Q: The target is a blue light sensor protein from Ottowia: MLIDYFLYTSCLPDDADASSVPAIVKQARALNASAGITGVLAFDGECFVQYVEGPPDAVQKLAAALARDTRHTRFKLHTQGSIELAERRFSAWQMGYADMDVAGEDLVIPTLAGLDGDAALDYFLNHAPALDFA

The starting design is a 64-residue minibinder: MSEDEFREDLAIFKIIIKRKLRKNGGKGAEEFFDEFLEFLRAQFSDDEDFEILREILEEILEKQ

Predicted structure:
């Protein structure tokens, strides 16, 4: 199947209140499920990284919306494209947590944010299994 | 609120508070804890469920 995908990093604004991330996640679950979007939003308590995949039109609309969204700052699109896959890389859209207490194999969002293109995607895909999926 | 929504909100709170406690010497952690309790209180209709949440959140703060 032909899918579009993208990977971005961003950070929570300094003045975000306690309701901000809960609202973002609840809206994303509903919209992504209805649009056929799968992937992972990872959060380390300060910054996000998200990989999404899905129907080309749905993914393009989501990328534009995320770039305009004022509920996060320092938005950086690391890679995007279209690919023919036999099956999705992720079966659902999930929220994962990058706990900074453990060094080593954990996903470190600042490290990923410093990578470009396919290096950022390779890093994400190799480390995503270490996320805490609540 | 559903159990899944509660667990998700708690996971979000937990990682934000851990980040705040480790960064800038814990500045703003207590204020955020109070804000988050108020946010969650508004979503509960059952005082017993909220008291369980309060106990969990207090343990998170004590471990940090």
């Amino acid at each position: 199947m032909l899918i579009d995908y993208f990977l971005y990093t961003s950070c929570l604004p300094d003045d975000a209140d306690a309701s901000s991330v809960p609202a973002i996640v609840k809206q994303a679950r509903a919209l992504n499920a209805s649009a056929g979007i799968t992937g992972v939003l990872a959060f380390d308590g300060e910054c996000f990284v998200q990989y999404v995949e899905g129907p080309p039109d749905a993914v393009q609309k989501l990328a534009a919306a995320l770039a305009r969204d004022t509920r996060h700052t320092r938005f950086k699109l690391h890679t995007q494209g279209s690919i023919e896959l036999a099956e999705r890389r992720f079966s659902a859209w999930q929220m994962g947590y990058a706990d900074m207490d453990v060094a080593g194999e954990d996903l470190v969002i600042p490290t990923l944010a410093g990578l470009d293109g396919d290096a950022a995607l390779d890093y994400f895909l190799n480390h995503a299994p270490a996320l805490d999926f609540a | 609120m559903s159990e899944d929504e509660f667990r998700e909100d708690l996971a979000i709170f937990k990682i934000i508070i851990k980040r705040k406690l480790r960064k800038n010497g814990g500045k703003g952690a207590e204020e955020f804890f109070d804000e988050f309790l108020e946010f969650l209180r508004a979503q509960f209709s059952d005082d017993e469920d909220f008291e369980i949440l309060r106990e969990i959140l207090e343990e998170i703060l004590e471990k940090q």

A: All structures and outcomes here are computed predictions, with no experimental confirmation.

Q: What do the binder replacements E8H and K18L do?

A: E8 lies against target V25 and forms a salt bridge with R29, while K18 pairs with target D99 and D101. The calculation strongly disfavors this variant. H8 only grazes the target and L18 has no stable contact, so the lost charge pairs probably matter.

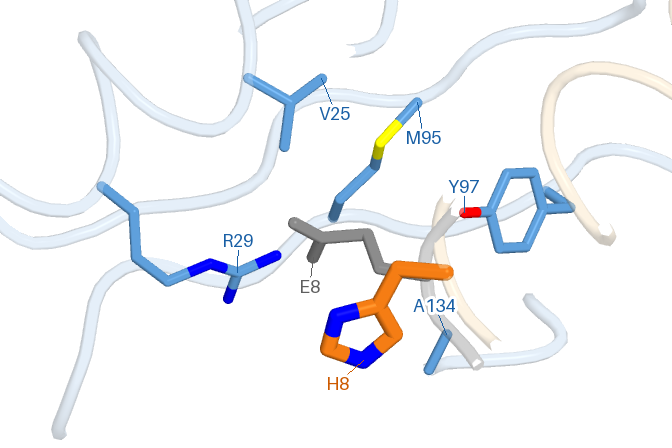
E8H beside target V25, R29 and Y97, with the old side chain gray, the new one orange and target residues blue. Throughout, dashed lines are the polar contacts of just the one model drawn; the text counts only contacts that most of the models share.

Q: What about A11I, K18W and R19L?

A: A11 touches target Y97, K18 pairs with target D99 and D101, and R19 bridges to target E46 while touching G45 and M100. This variant is heavily disfavored. No reliable binding pose emerges, so the cause is unclear.

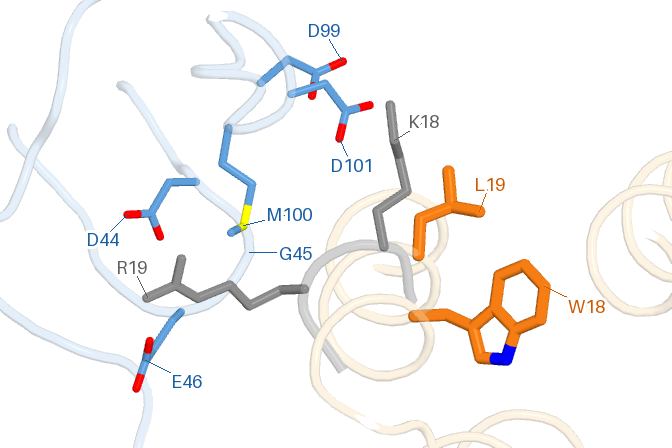
R19L and K18W, overlaid on the earlier pose, near target E46, D99 and D101.

Q: And E35D with L40I, in the second helix?

A: E35 skims target D17 and A18, and L40 has no lasting contact. The calculation favors the pair, and both replacements carry forward. The contacts are essentially unchanged and do not explain the gain.

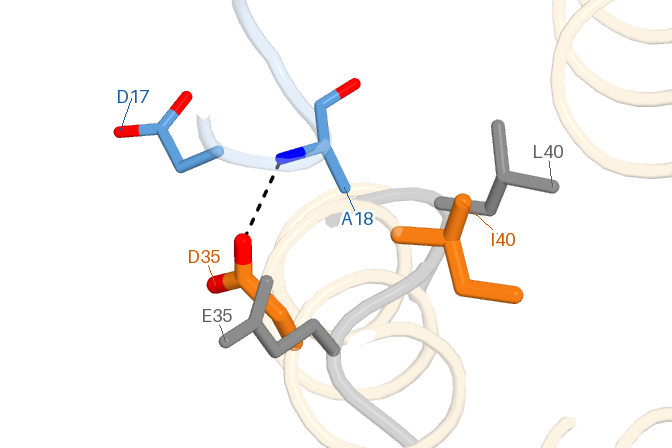
E35D and L40I with target D17 and A18.

Q: How do K20R, F39E and K63A fare?

A: K20 brushes target D14, F39 rests on target A18, S19 and P22, and K63 has no steady partner. The variant is favored and becomes the best design so far. R20 and E39 hydrogen-bond to the target backbone at A16 and A18 respectively, and binder F13 gains contact with target A18 and S19. These additions may outweigh E39's closeness to the like-charged target D17, though no replacement is isolated.

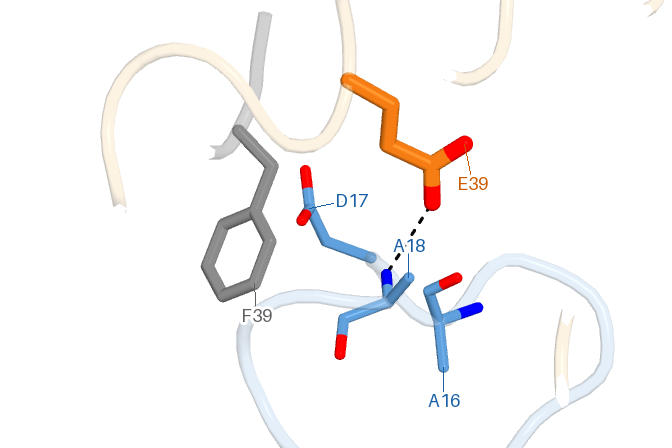
F39E near target A16, D17 and A18, with the earlier binder overlaid on the variant's pose.

Q: What happens with I12V and E39H?

A: I12 sits among target V21, P22, V25 and Y97, and E39 bonds to target A18. Against the best design so far, this is strongly disfavored. The shorter V12 misses target V25 and H39 loses the backbone bond, and either could contribute.

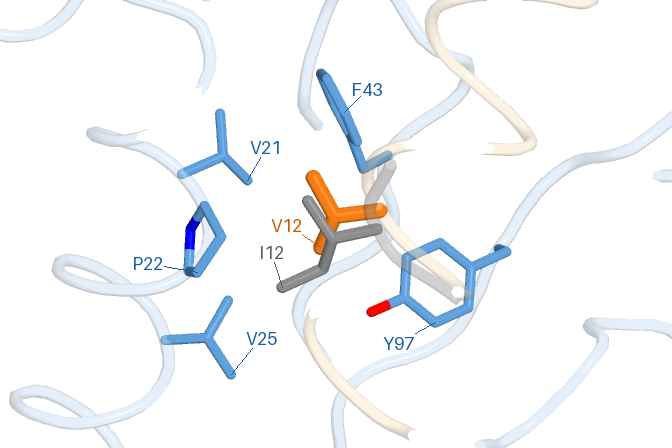
I12V among target V21, P22, V25 and Y97.

Q: And R20I with E39K?

A: R20 and E39 hold the target backbone at A16 and A18. The calculation disfavors this by a wide margin. I20 has no stable contact and K39 only brushes target D17 and S19, suggesting that the hydrogen bonds help anchor the binder.

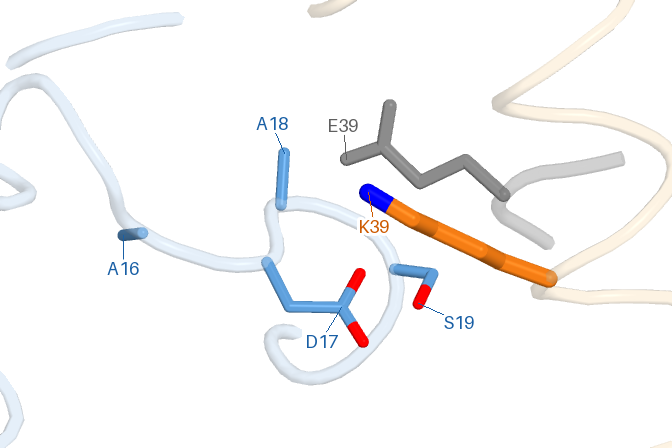
E39K beside target D17, A18 and S19.

Q: What if E39K comes with K23Q instead?

A: K23 forms a salt bridge with target E46, and E39 bonds to target A18. This variant is disfavored. Q23 keeps a hydrogen bond to target E46, while K39 again lacks the backbone bond. Retaining binder R20 may explain the smaller setback.

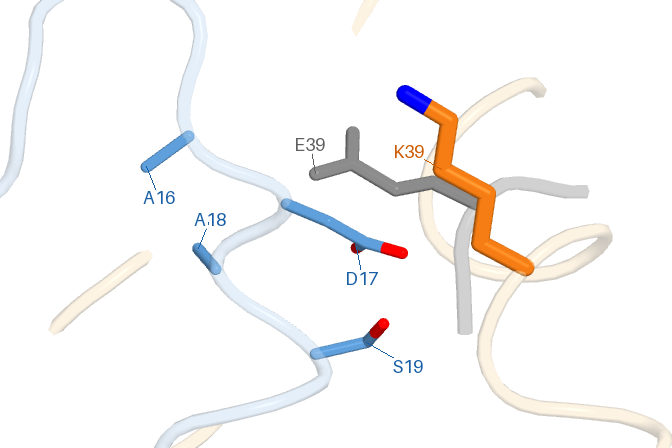
E39K near target A16, D17, A18 and S19.

Q: How about I12W, I16F and K18R?

A: I12 and I16 cover a hydrophobic target patch including V21, F43 and Y97, and K18 pairs with target D99 and D101. The combination is strongly disfavored. It cannot be placed with confidence, perhaps because the aromatic rings crowd that patch.

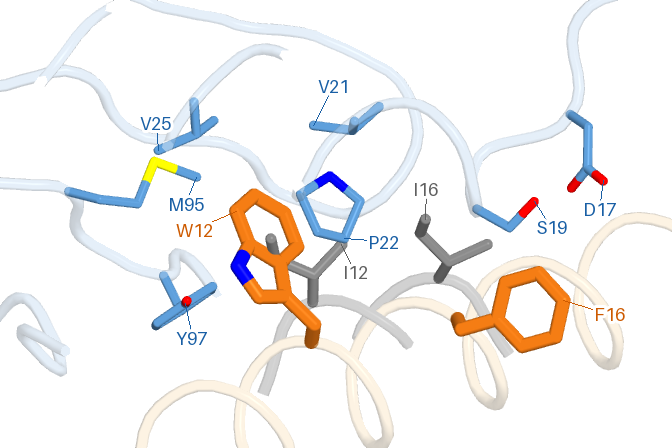
I12W and I16F with target V21, P22 and Y97.

Q: What do F13L and R19N do?

A: F13 covers target A18, S19 and P22, while R19 touches target G45 and bridges to E46. The calculation disfavors them. L13 keeps only target A18 and N19 only target G45, so reduced coverage is a plausible cause.

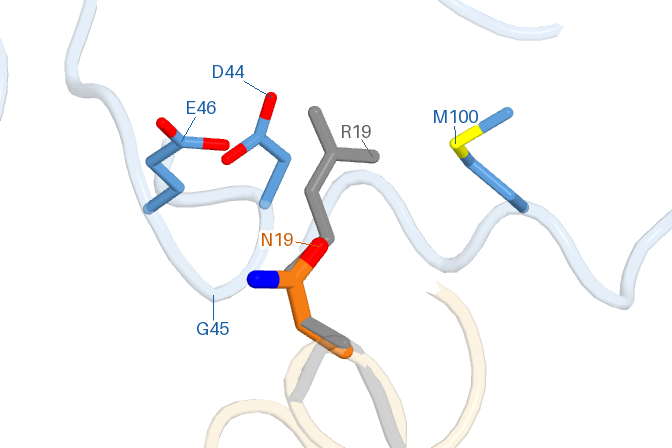
R19N beside target G45 and E46.

Q: And A11G with I12Y?

A: Both original residues touch target Y97, and I12 also meets target V21, P22 and V25. The pair is heavily disfavored. Y12 bonds to the backbone of target A18, but binder F13 and I16 lose contact there. The ring may displace its neighbors, and glycine may weaken the helix.

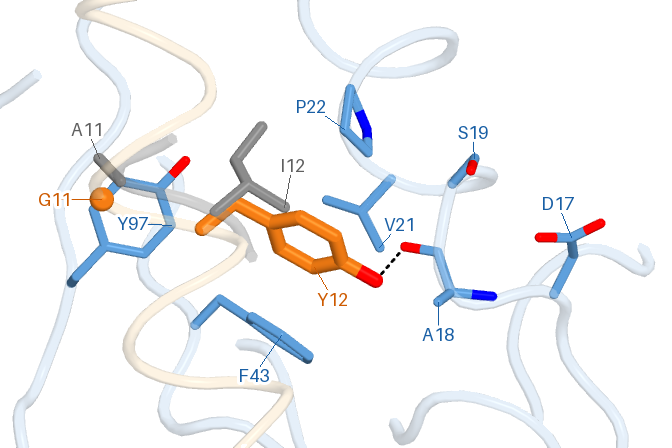
I12Y and A11G near target A18, F43 and Y97.

Q: What comes of E8P, I16Y and R20Q?

A: E8 pairs with target R29, I16 contacts target A18, V21 and F43, and R20 bonds to target A16. The calculation strongly disfavors the variant. The salt bridge and the backbone bonds from binder positions 20 and 39 disappear, and Y16 shifts toward target L12 and D17. Proline may also distort the helix.

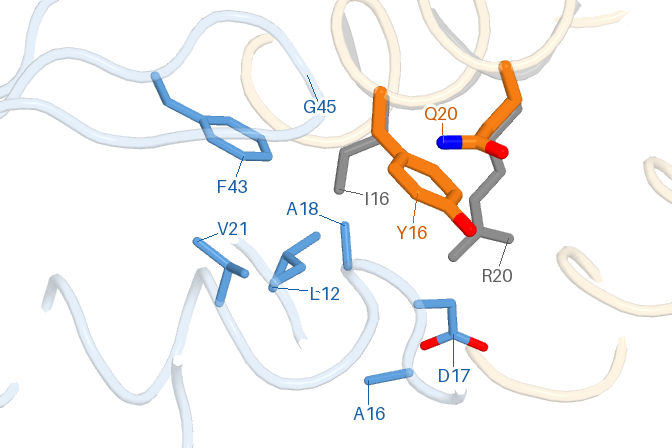
I16Y and R20Q with target L12, A16, D17 and F43.

Q: And I12K, K23R and E39Y?

A: I12 occupies the hydrophobic patch, K23 pairs with target E46, and E39 bonds to target A18. This set is sharply disfavored. No dependable pose is found, possibly in part because burying lysine's charge is costly.

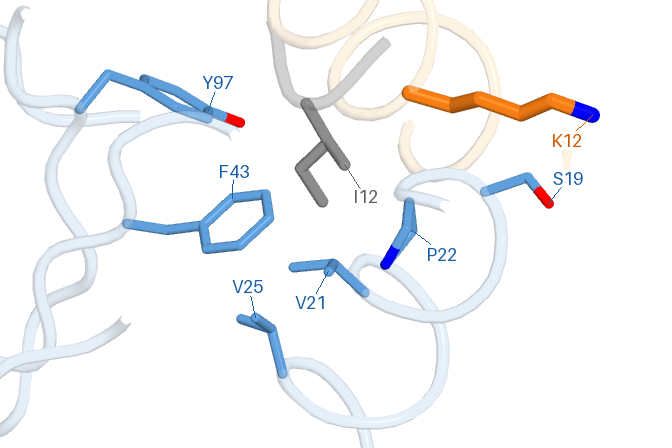
I12K among target V21, P22, V25 and Y97.

Q: What about E5H, R7Q and E8Y?

A: E5 touches target K26, R7 has no regular contact, and E8 bridges to target R29. The calculation disfavors this greatly. The pose is uncertain, but removing acids opposite basic target residues is a likely cost.

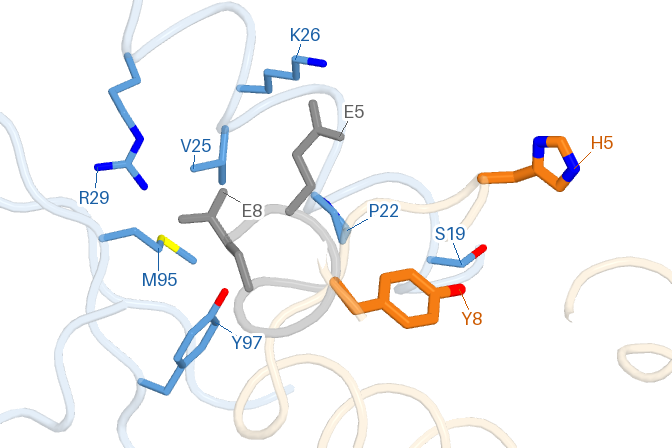
E8Y and E5H near target V25, K26 and R29.

Q: How does I12V fare alongside E39K?

A: I12 reaches target V25 within the patch, and E39 bonds to target A18. The result is strongly disfavored. V12 falls short of target V25, and the backbone bonds from binder positions 20 and 39 are lost. E39K costs less with K23Q, hinting that valine adds to the damage.

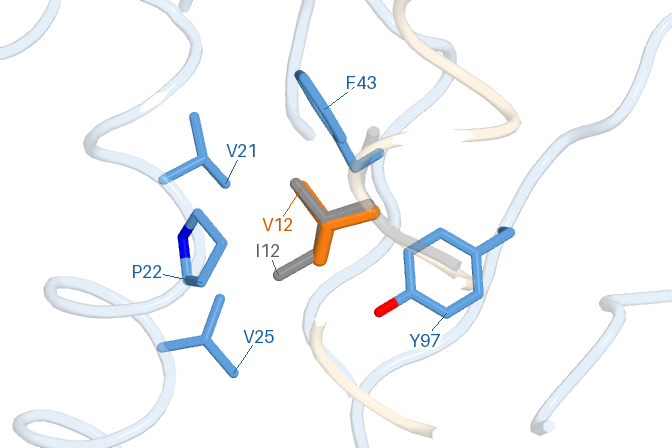
I12V beside target V21, V25 and Y97.

Q: And R7M, I16S and K18M?

A: R7 has no stable partner, I16 lies on target A18, V21 and F43, and K18 pairs with target D99 and D101. These are heavily disfavored. Without a trustworthy pose, lost hydrophobic contact and charge pairing remain only plausible causes.

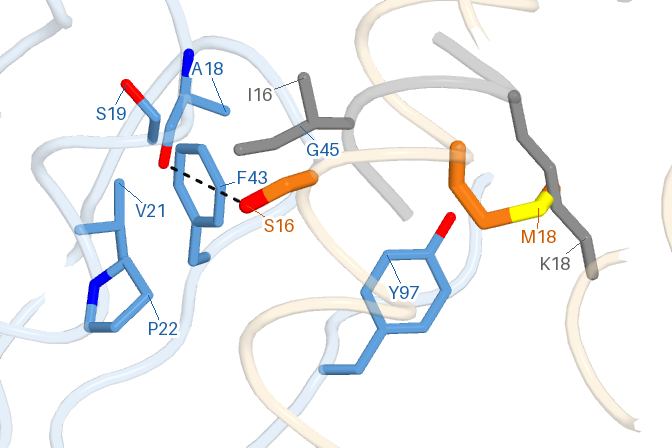
I16S and K18M with target A18, V21 and F43.

Q: What do I15Y and I40W give?

A: I15 nestles against target F43, D44, G45, Y97 and D99, while I40 grazes target A18. The calculation strongly disfavors the pair. No clear pose results, and the larger rings may simply not fit.

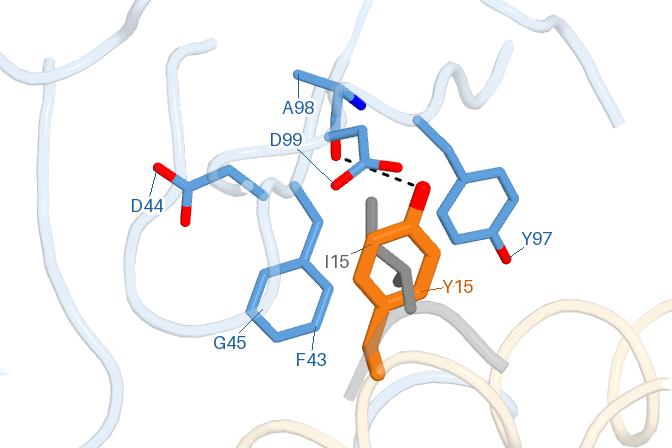
I15Y among target F43, G45 and Y97.

Q: How about D9W, I15K and F36V?

A: D9 touches target P22 and pairs with K26, I15 lies against target F43 and Y97, and F36 rests on target A18. This is disfavored by a large margin. K15 bonds to the backbone of target A98 but leaves F43. W9 and binder K18 lack the earlier salt bridges, and V36 hardly reaches the target. Together these losses probably outweigh the new bond.

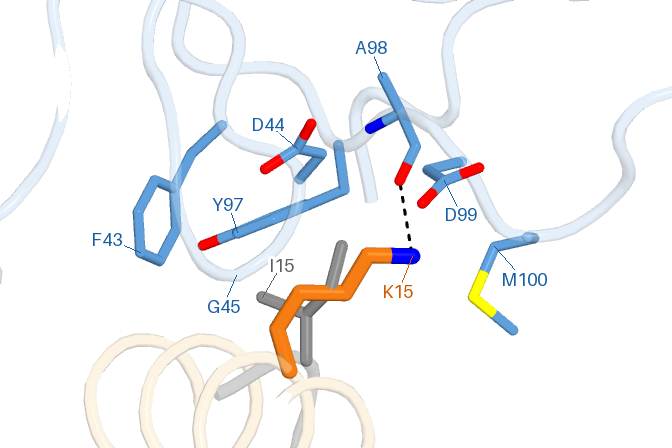
I15K near target F43, Y97 and A98.

Q: And D9H with R19V?

A: D9 forms a salt bridge with target K26, as R19 does with target E46. The calculation favors this variant, and both replacements are kept. H9 still touches target P22, and V19 lies on target G45 and E46. Both bridges go, perhaps tolerably because binder E5 and K23 pair with the same partners. The contacts do not explain the gain itself.

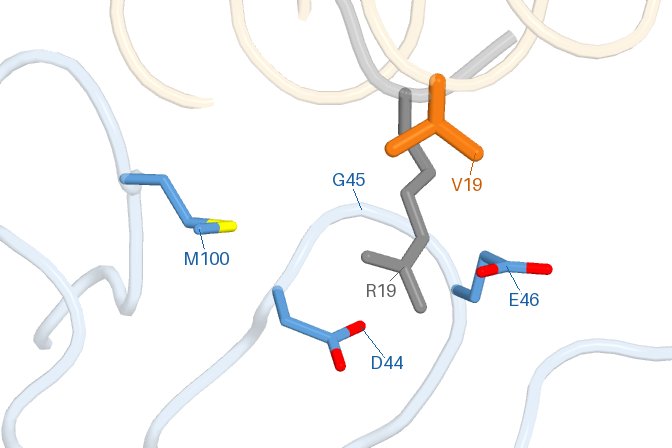
R19V beside target G45 and E46.

Q: Which design is best overall?

A: It carries D9H, R19V, K20R, E35D, F39E, L40I and K63A, has a confidently predicted interface, and is strongly favored over the start.

Its sequence is: MSEDEFREHLAIFKIIIKVRLRKNGGKGAEEFFDDFLEEIRAQFSDDEDFEILREILEEILEAQ

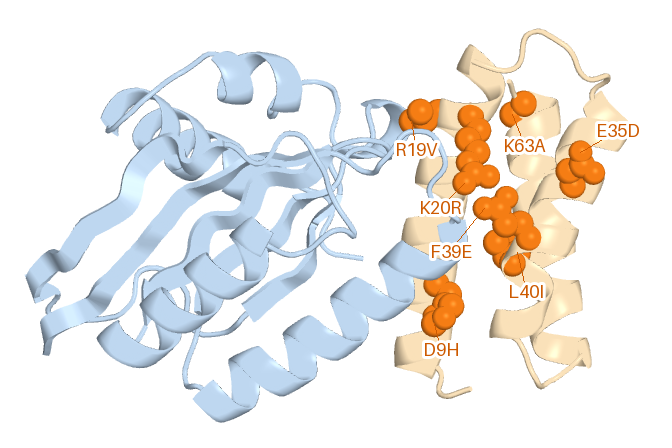
The final complex, with the target pale blue, the binder pale orange and side chains that differ from the start as orange spheres.

Q: What does this target want from a binder?

A: The predictions favor a first helix with isoleucines at 12, 15 and 16 against target V21, P22, F43 and Y97, flanked by the binder's small A11 and aromatic F13. Complementary charges surround this core: binder E5 and E8 face target K26 and R29, binder K18 meets target D99 and D101, and binder K23 meets target E46. Binder R20 and E39 add hydrogen bonds to the target backbone at A16 and A18, while binder positions 9 and 19 need no salt bridge.

The predictions disfavor variants that shrink the central isoleucines, swap them for aromatic or charged residues, remove the charges at binder positions 8 and 18, or give up the backbone bonds. Because the replacements come in groups, each single-position preference remains an inference.